User: Which surface does this 73-residue minibinder cover on its target, a Streptomyces UbiC transcription regulator-associated domain-containing protein?

Target: MVRSSARERPDGSPFRADMKAVGRQGDWESRSDAKVPAPADIAARLGIAEGELCVRTTYEFLSDGRPVQLSTSWEPYDLTAGTLVVLPEGGPHAGAGVVHRMAAIGVTVSHAVEQPEPRQATAEEASILGIQKAALVTHIRRTYYSDQGRPVETADIVVPAAHCEIVYEIPINRQWLCP

Starting binder: MKYDEEIEVTYTFEYDPDIDDLSDLDFLKRLTKDYFGFDDVDFDLDDIISNRLVTIGGIRYYELDVKIRYKKN

The predicted pose of the binder on its target:
């Protein structure tokens, strides 16, 4: 699986698009908890107070029925409360992903920041992913930002390092050549 | 007064995406009403405490944990 900036799409799940690109069927299992107090690190990523309520969703992403990616997603509850997108995998926009769901309530997501970090899998991660205990994973902290600079969702994404290539496309600014 | 009591309920049902519209709040209300045998049920998406989408033995299930207002038969 290749993870790159091109995976963001206006009309659907980035994971389903990634799987389709390699001839696989993407699906997922999820659990959402609607009013979970933000831990300190999540609150810092979201620019909210520790203990402020979030919608937390855990995912097991499936390739042809087998778990290949884990994710825990956090959204400020106040952002989506009272809307049809308050539960990511409930309501009329279930399965559409963060960018599309936020657009449905008038919140334009302008960019994401990803911070990949190699580490060993936990015992639980290894069991779910079907990899060796303490095998290498890529742990990605991802935050989506609105066009007003607000963090709207932050996630911890875990993929086996052997199954994921991360590709950067780095534009070279022509102004460096000529002031 | 339309509703007698308010209670939190949790239940799981087999999910078929070709038949069951999990985005349809009226569908979820009917399912909850029929599952527990109430005369009428009301809630909105903000009353959902948690949900799960899970596959066990090749069968898809949806688990709903929701605070409802209901009227007994």
């Amino acid at each position: 699986m290749v993870r790159s900036s091109a995976r963001e799409r206006p009309d659907g799940s980035p994971f389903r698009a990634d799987m389709k690109a390699v001839g696989r069927q993407g699906d997922w299992e999820s659990r959402s908890d609607a009013k979970v107090p933000a831990p300190a690190d999540i609150a810092a990523r979201l620019g909210i107070a520790e203990g402020e309520l979030c919608v937390r969703t855990t995912y097991e992403f499936l390739s042809d029925g087998r778990p290949v990616q884990l994710s825990t997603s956090w959204e400020p509850y106040d952002l989506t409360a009272g809307t049809l997108v308050v539960l990511p995998e409930g309501g009329p926009h279930a399965g559409a992903g963060v960018v599309h769901r936020m657009a449905a309530i008038g919140v334009t997501v302008s960019h994401a920041v990803e911070q990949p970090e190699p580490r060993q899998a936990t015992a639980e991660e290894a069991s779910i992913l079907g990899i060796q205990k303490a095998a290498l994973v890529t742990h990605i902290r991802r935050t989506y930002y609105s066009d007003q600079g607000r963090p709207v969702e932050t996630a911890d994404i875990v993929v086996p390092a052997a199954h994921c290539e991360i590709v950067y496309e780095i534009p070279i600014n022509r102004q460096w050549l000529c002031p | 007064m339309k509703y007698d009591e308010e209670i939190e309920v949790t239940y799981t049902f087999e999910y078929d995406p070709d038949i069951d519209d999990l985005s349809d709040l009226d569908f979820l209300k009917r399912l909850t009403k029929d599952y527990f045998g109430f005369d009428d049920v009301d809630f909105d998406l903000d009353d959902i405490i948690s949900n799960r989408l899970v596959t066990i033995g090749g069968i898809r299930y949806y688990e709903l944990d929701v605070k409802i207002r209901y009227k007994k038969n």

Advisor: It covers an exposed strand and nearby loops. Binder I49, N51 and L53, on its third strand, pair backbone to backbone with target A34, S32 and S30, while binder loops meet target L84, L87, G91 and P92. All structures and binding outcomes here are predicted, not measured.

User: The first variant combines L22Y, S23R and L53Q. Binder L22 grazes target G91, S23 rests on G91 and P92, and L53 pairs with S30. Does it retain, exceed or fall short of the binding of its parent, the best design so far?

Advisor: It is predicted to fall short. No reliable pose emerges, so the loop and strand edits remain equally suspect.

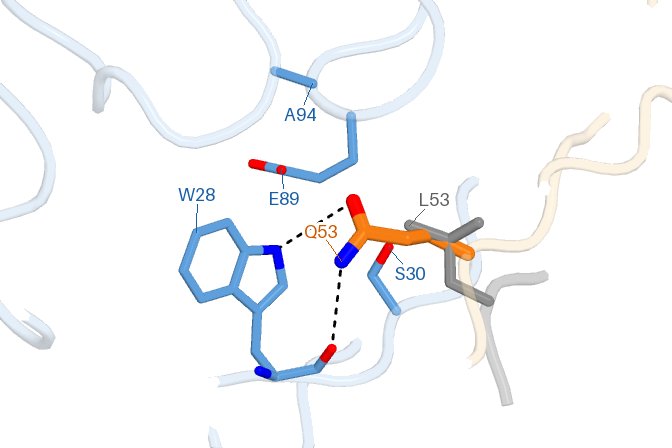
L53Q near target W28, S30 and E89, with the old side chain gray, the new one orange and target residues blue. Only one of the repeated predictions is pictured each time, with dashes for its possible hydrogen bonds; the description keeps to bonds found in a majority of the models.

User: Binder loop residue D46 hydrogen-bonds to the backbone of target G82. Does D46Y hold the target more firmly?

Advisor: No, less firmly in the prediction, with no dependable pose. A bulky ring probably cannot replace the short carboxylate's bond.

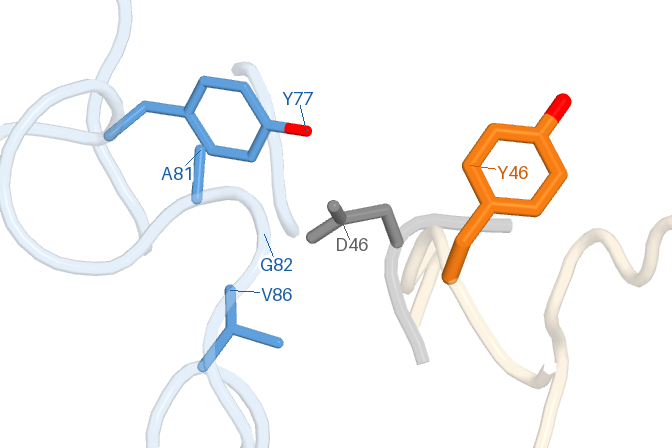
D46Y near target Y77 and G82.

User: Binder D39 has no steady contact, L53 pairs with target S30, and V54 grazes target E29. Do D39S, L53S and V54S disrupt association?

Advisor: No, predicted association is about the same, and the parent stays. Binder S53 keeps the pairing and S54 rests against target E29. Backbone bonds can plausibly survive smaller side chains.

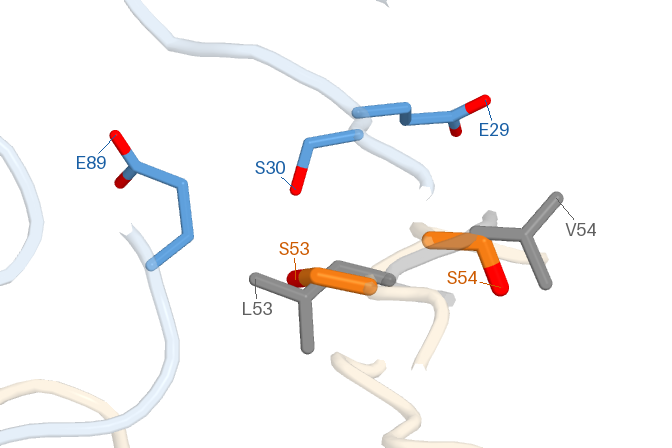
L53S and V54S near target E29, S30 and E89.

User: Take D46K, R52K and V54A. Binder D46 bonds to target G82, R52 lies against the like-charged target R31, and V54 brushes E29. Does this bind less well?

Advisor: Yes, less well as modelled, without a trustworthy pose. Charge reversal at 46 may contribute, but it isn't isolated.

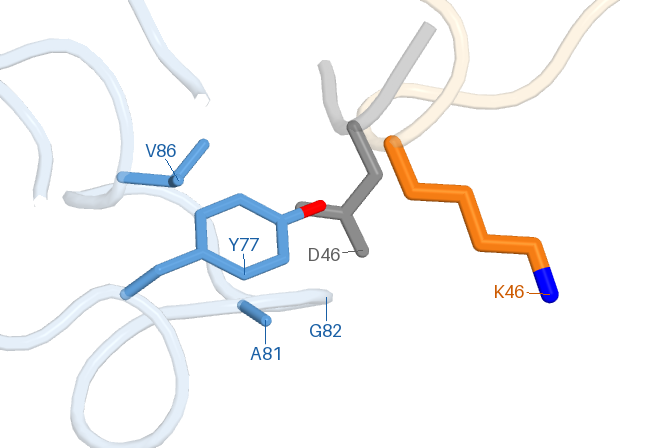
D46K near target Y77 and G82.

User: Where does D46L, replacing that same partner of target G82, land relative to the parent?

Advisor: Below it in predicted binding, with its placement uncertain. Like tyrosine and lysine, leucine lacks the carboxylate, suggesting that this group matters.

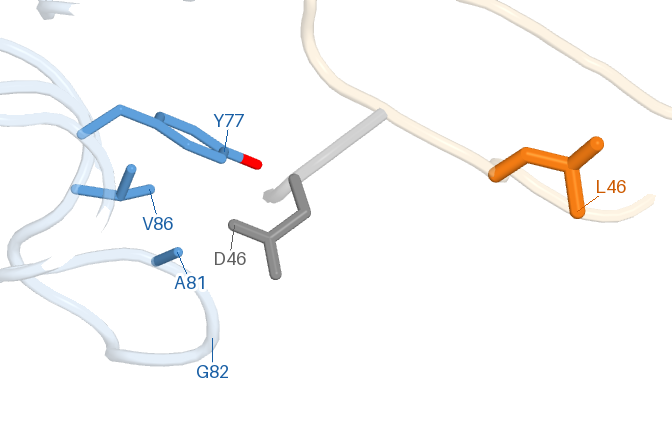
D46L laid onto the parent's pose, near target Y77 and G82.

User: Binder T55, on the third strand, makes a backbone hydrogen bond to target E29. Is T55S an improvement?

Advisor: Yes, a large predicted improvement, and it becomes the parent. S55 pairs backbones with target W28 and packs against it. Binder L53 also reaches W28, I56 meets target L62, and N51 adds a bond to target S32, while R60 loses its salt bridge to target D27. Dropping threonine's methyl probably lets the strand settle and extend its pairing.

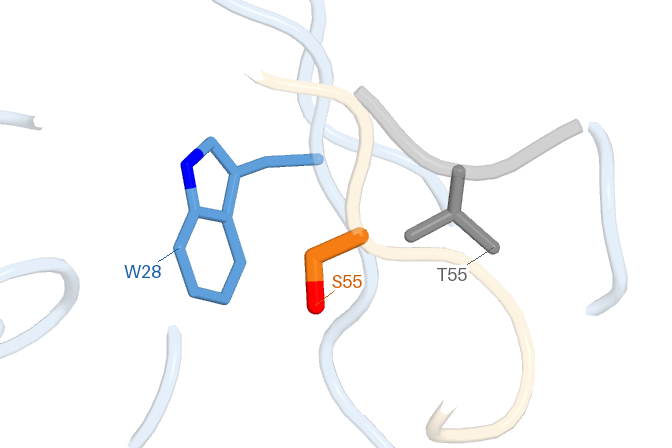
T55S near target W28, with the old binder laid onto the new pose.

User: Binder D21 grazes target P92, S23 now touches target L84, and I49 pairs with target A34. Do D21L, S23W and I49V together match, exceed or fall short of the parent?

Advisor: They fall short in the prediction. W23 spreads over target L84 and G90 to P92, V49 keeps its pairing, and L21 has no steady contact. Binder L45 loses target L84 and D46 loses G82, so the tryptophan may displace that loop.

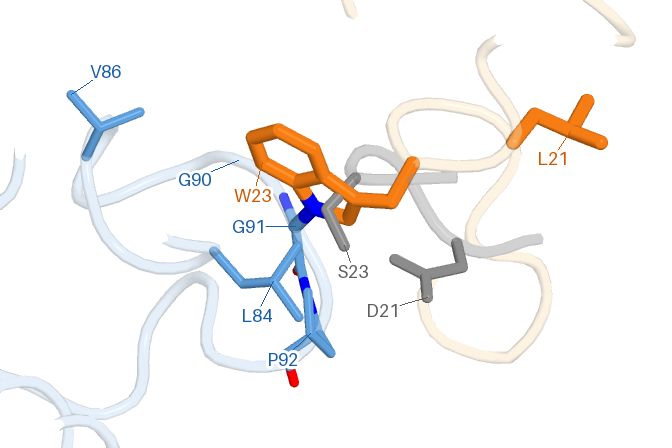
S23W and D21L with target L84, G90, G91 and P92.

User: Binder loop residue L22 rests on target G90. Does L22Y alone give a firmer hold?

Advisor: No, a weaker hold is expected. Y22 shifts to target G91 and binder S23 gains target P92, which doesn't explain the decline.

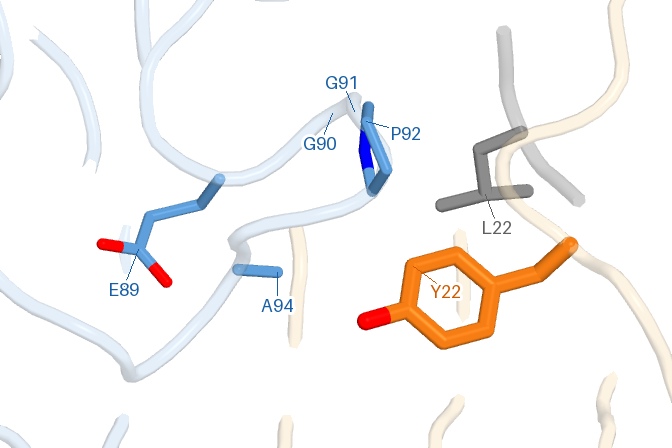
L22Y near target G90, G91 and P92.

User: Binder P17, in a loop, has no steady contact, while L22 and V54 touch target G90 and E29. Do P17E, L22Y and V54S disrupt association?

Advisor: Yes, modelled association suffers. E17 forms a salt bridge with target R16, Y22 only skims G90, and S54 stays on E29. Binder S23 and I56 lose target L84 and L62. No single edit can be blamed.

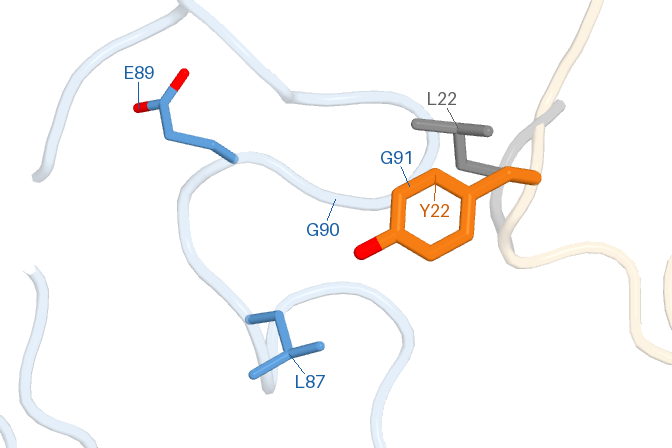
L22Y near target E89, G90 and G91.

User: Now take L22Y and V54S with D24S, at a binder loop position without steady contact. Does this bind less well?

Advisor: No, it is predicted to bind better, and all three edits join the parent. Y22 skims target E89, G90 and A94, S54 stays on E29, and S24 remains free. Binder S23 moves from target L84 to G91 and P92, and R52 gains packing on target E29, though N51's extra bond and I56's contact with target L62 go. Removing a charge may resettle the loop, but D24S is never tested alone.

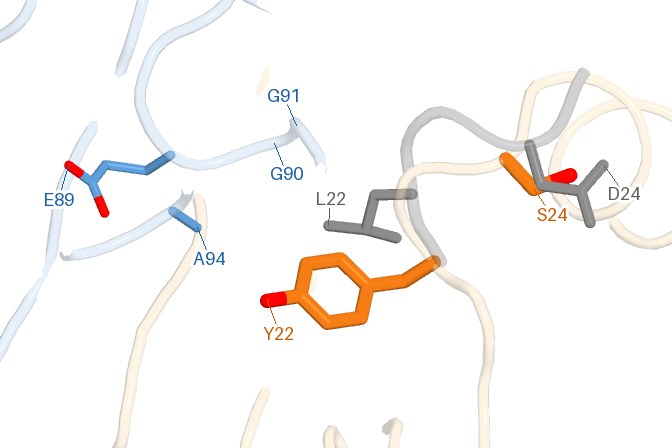
L22Y and D24S with target E89, G90 and A94.

User: Where does P17E alone land against this parent, whose proline has no steady target contact?

Advisor: Far below it, by prediction. E17 again bridges to target R16, and binder R60 and Y62 gain contacts, but R52 loses its packing on target E29. Proline's rigidity may be worth more than an exposed salt bridge.

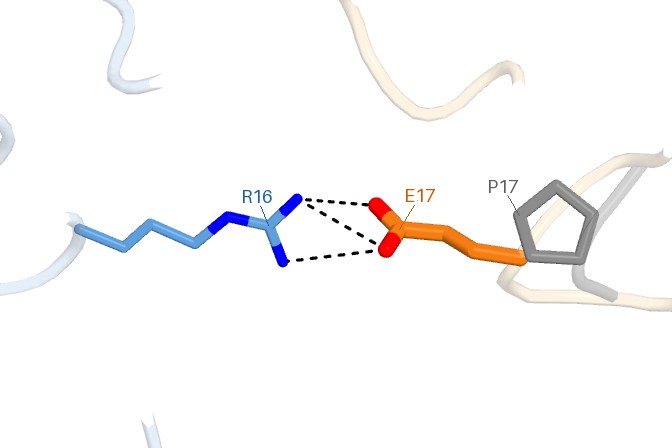
P17E with target R16.

User: Binder loop residue D20 also lacks a steady contact. Is D20V an improvement?

Advisor: No, it's a large predicted step backward. V20 stays free. Binder L45 and N51 gain contacts, while R52 and S54 stop packing on target E29. The aspartate may help shape its own loop.

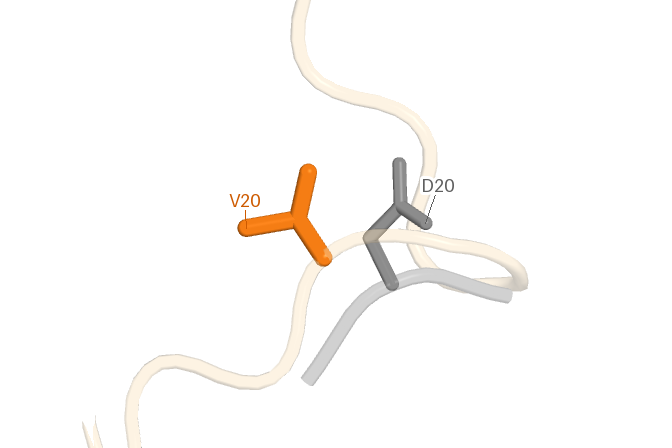
D20V, with the old binder laid onto the new pose.

User: Binder L45 touches target L84, R52 forms a salt bridge with target E29, and L53 lies against target W28, E89 and G90. Does L45Q with R52V and L53K retain, exceed or fall short of the parent's binding?

Advisor: It falls far short as computed, with no credible pose. Losing two hydrophobic contacts and a salt bridge together is a plausible cause.

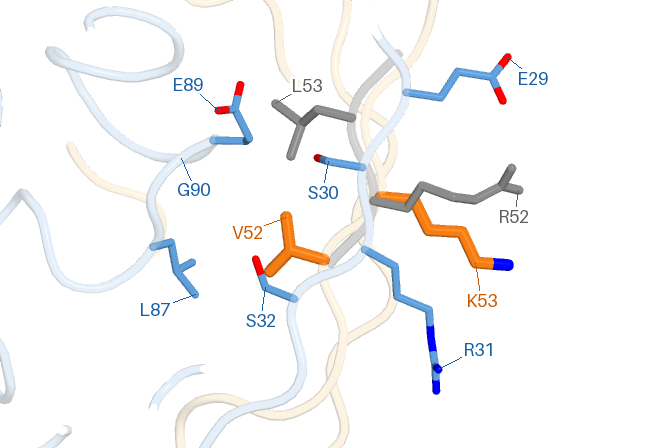
R52V and L53K near target E29, R31 and E89.

User: F27, in the binder's helix, has no steady target contact. Does F27E leave the target bound more firmly?

Advisor: No, less firmly in the model. Binder E27 finds no target partner, and R52 loses its packing on target E29, despite gains by N51 and R60. Replacing a ring with a charge might unsettle the binder's fold.

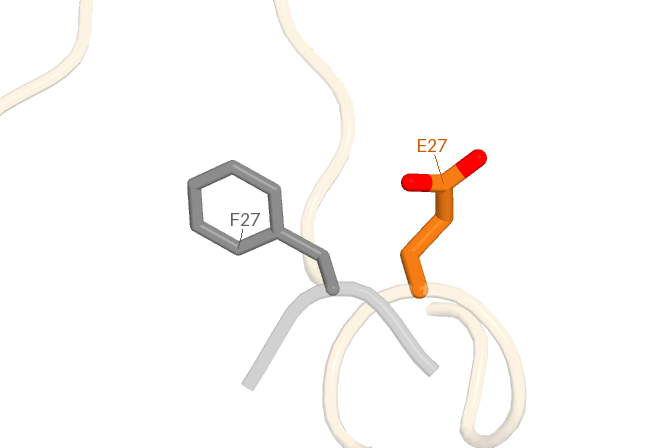
F27E in the binder.

User: Do F13A, P17E and D39S disrupt association? These binder residues, in the first strand, a loop and the second strand, make no steady target contacts.

Advisor: Yes, predicted association weakens. None of the new residues engages the target. Binder N51 gains target L87, but S23 leaves target G91 and P92, and R52 stops packing on E29. The effect is presumably indirect.

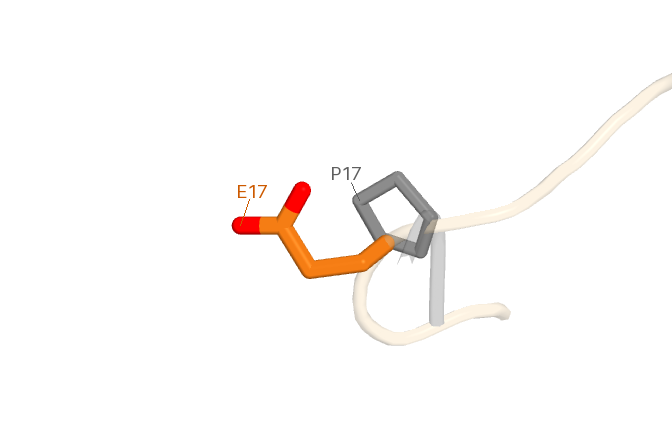
P17E in the binder.

User: Binder I48 rests on target L87, N51 pairs with target S32, and I56 touches target D27. Does a variant with I48M, N51Y and I56N bind less well?

Advisor: Yes, far less well by prediction, with no settled pose. Larger or differently shaped side chains may disturb the strand pairing, though the edits can't be separated.

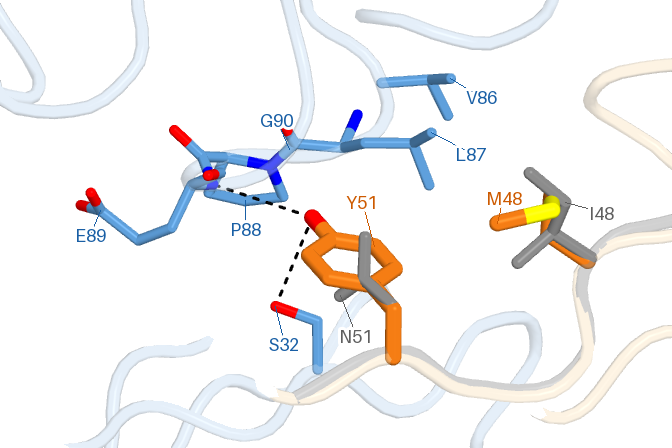
N51Y and I48M near target S32, V86 and L87.

User: Which design comes out best?

Advisor: The one carrying T55S plus L22Y, D24S and V54S. It has a confident modelled interface and is predicted to bind far better than the start.

Final binder: MKYDEEIEVTYTFEYDPDIDDYSSLDFLKRLTKDYFGFDDVDFDLDDIISNRLSSIGGIRYYELDVKIRYKKN

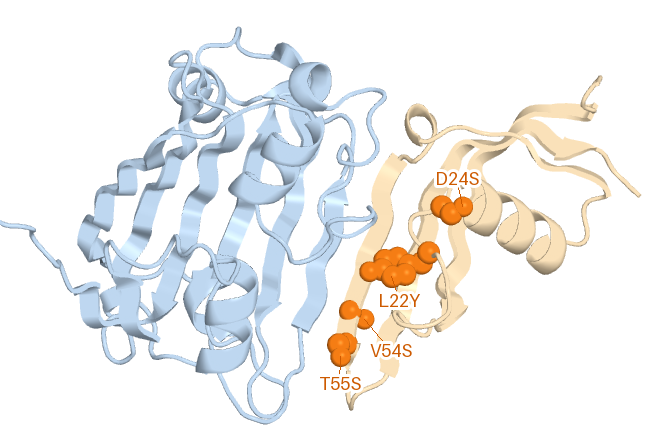
The final complex, target pale blue and binder pale orange, with changed side chains as orange spheres.

User: What does this target want from a binder?

Advisor: The predictions favor a strand pairing through binder positions 49, 51, 53 and 55 with target A34, S32, S30 and W28. Small, unbranched serine at 55 gives the clearest gain. They also favor aspartate at 46, which ends up bonding to target Y77 and, through its backbone, K35.

With less direct support, they favor hydrophobic L45 and I48 against target L84 and L87, positive R52 beside target E29, and small S23 against target G91 and P92. Serine is tolerated at 53 in the starting design and at 54, while Y22 appears in a gain only alongside S24 and S54.

They disfavor bulky replacements at 23 or 46, and replacing binder P17, D20 or F27 merely because these residues don't touch the target.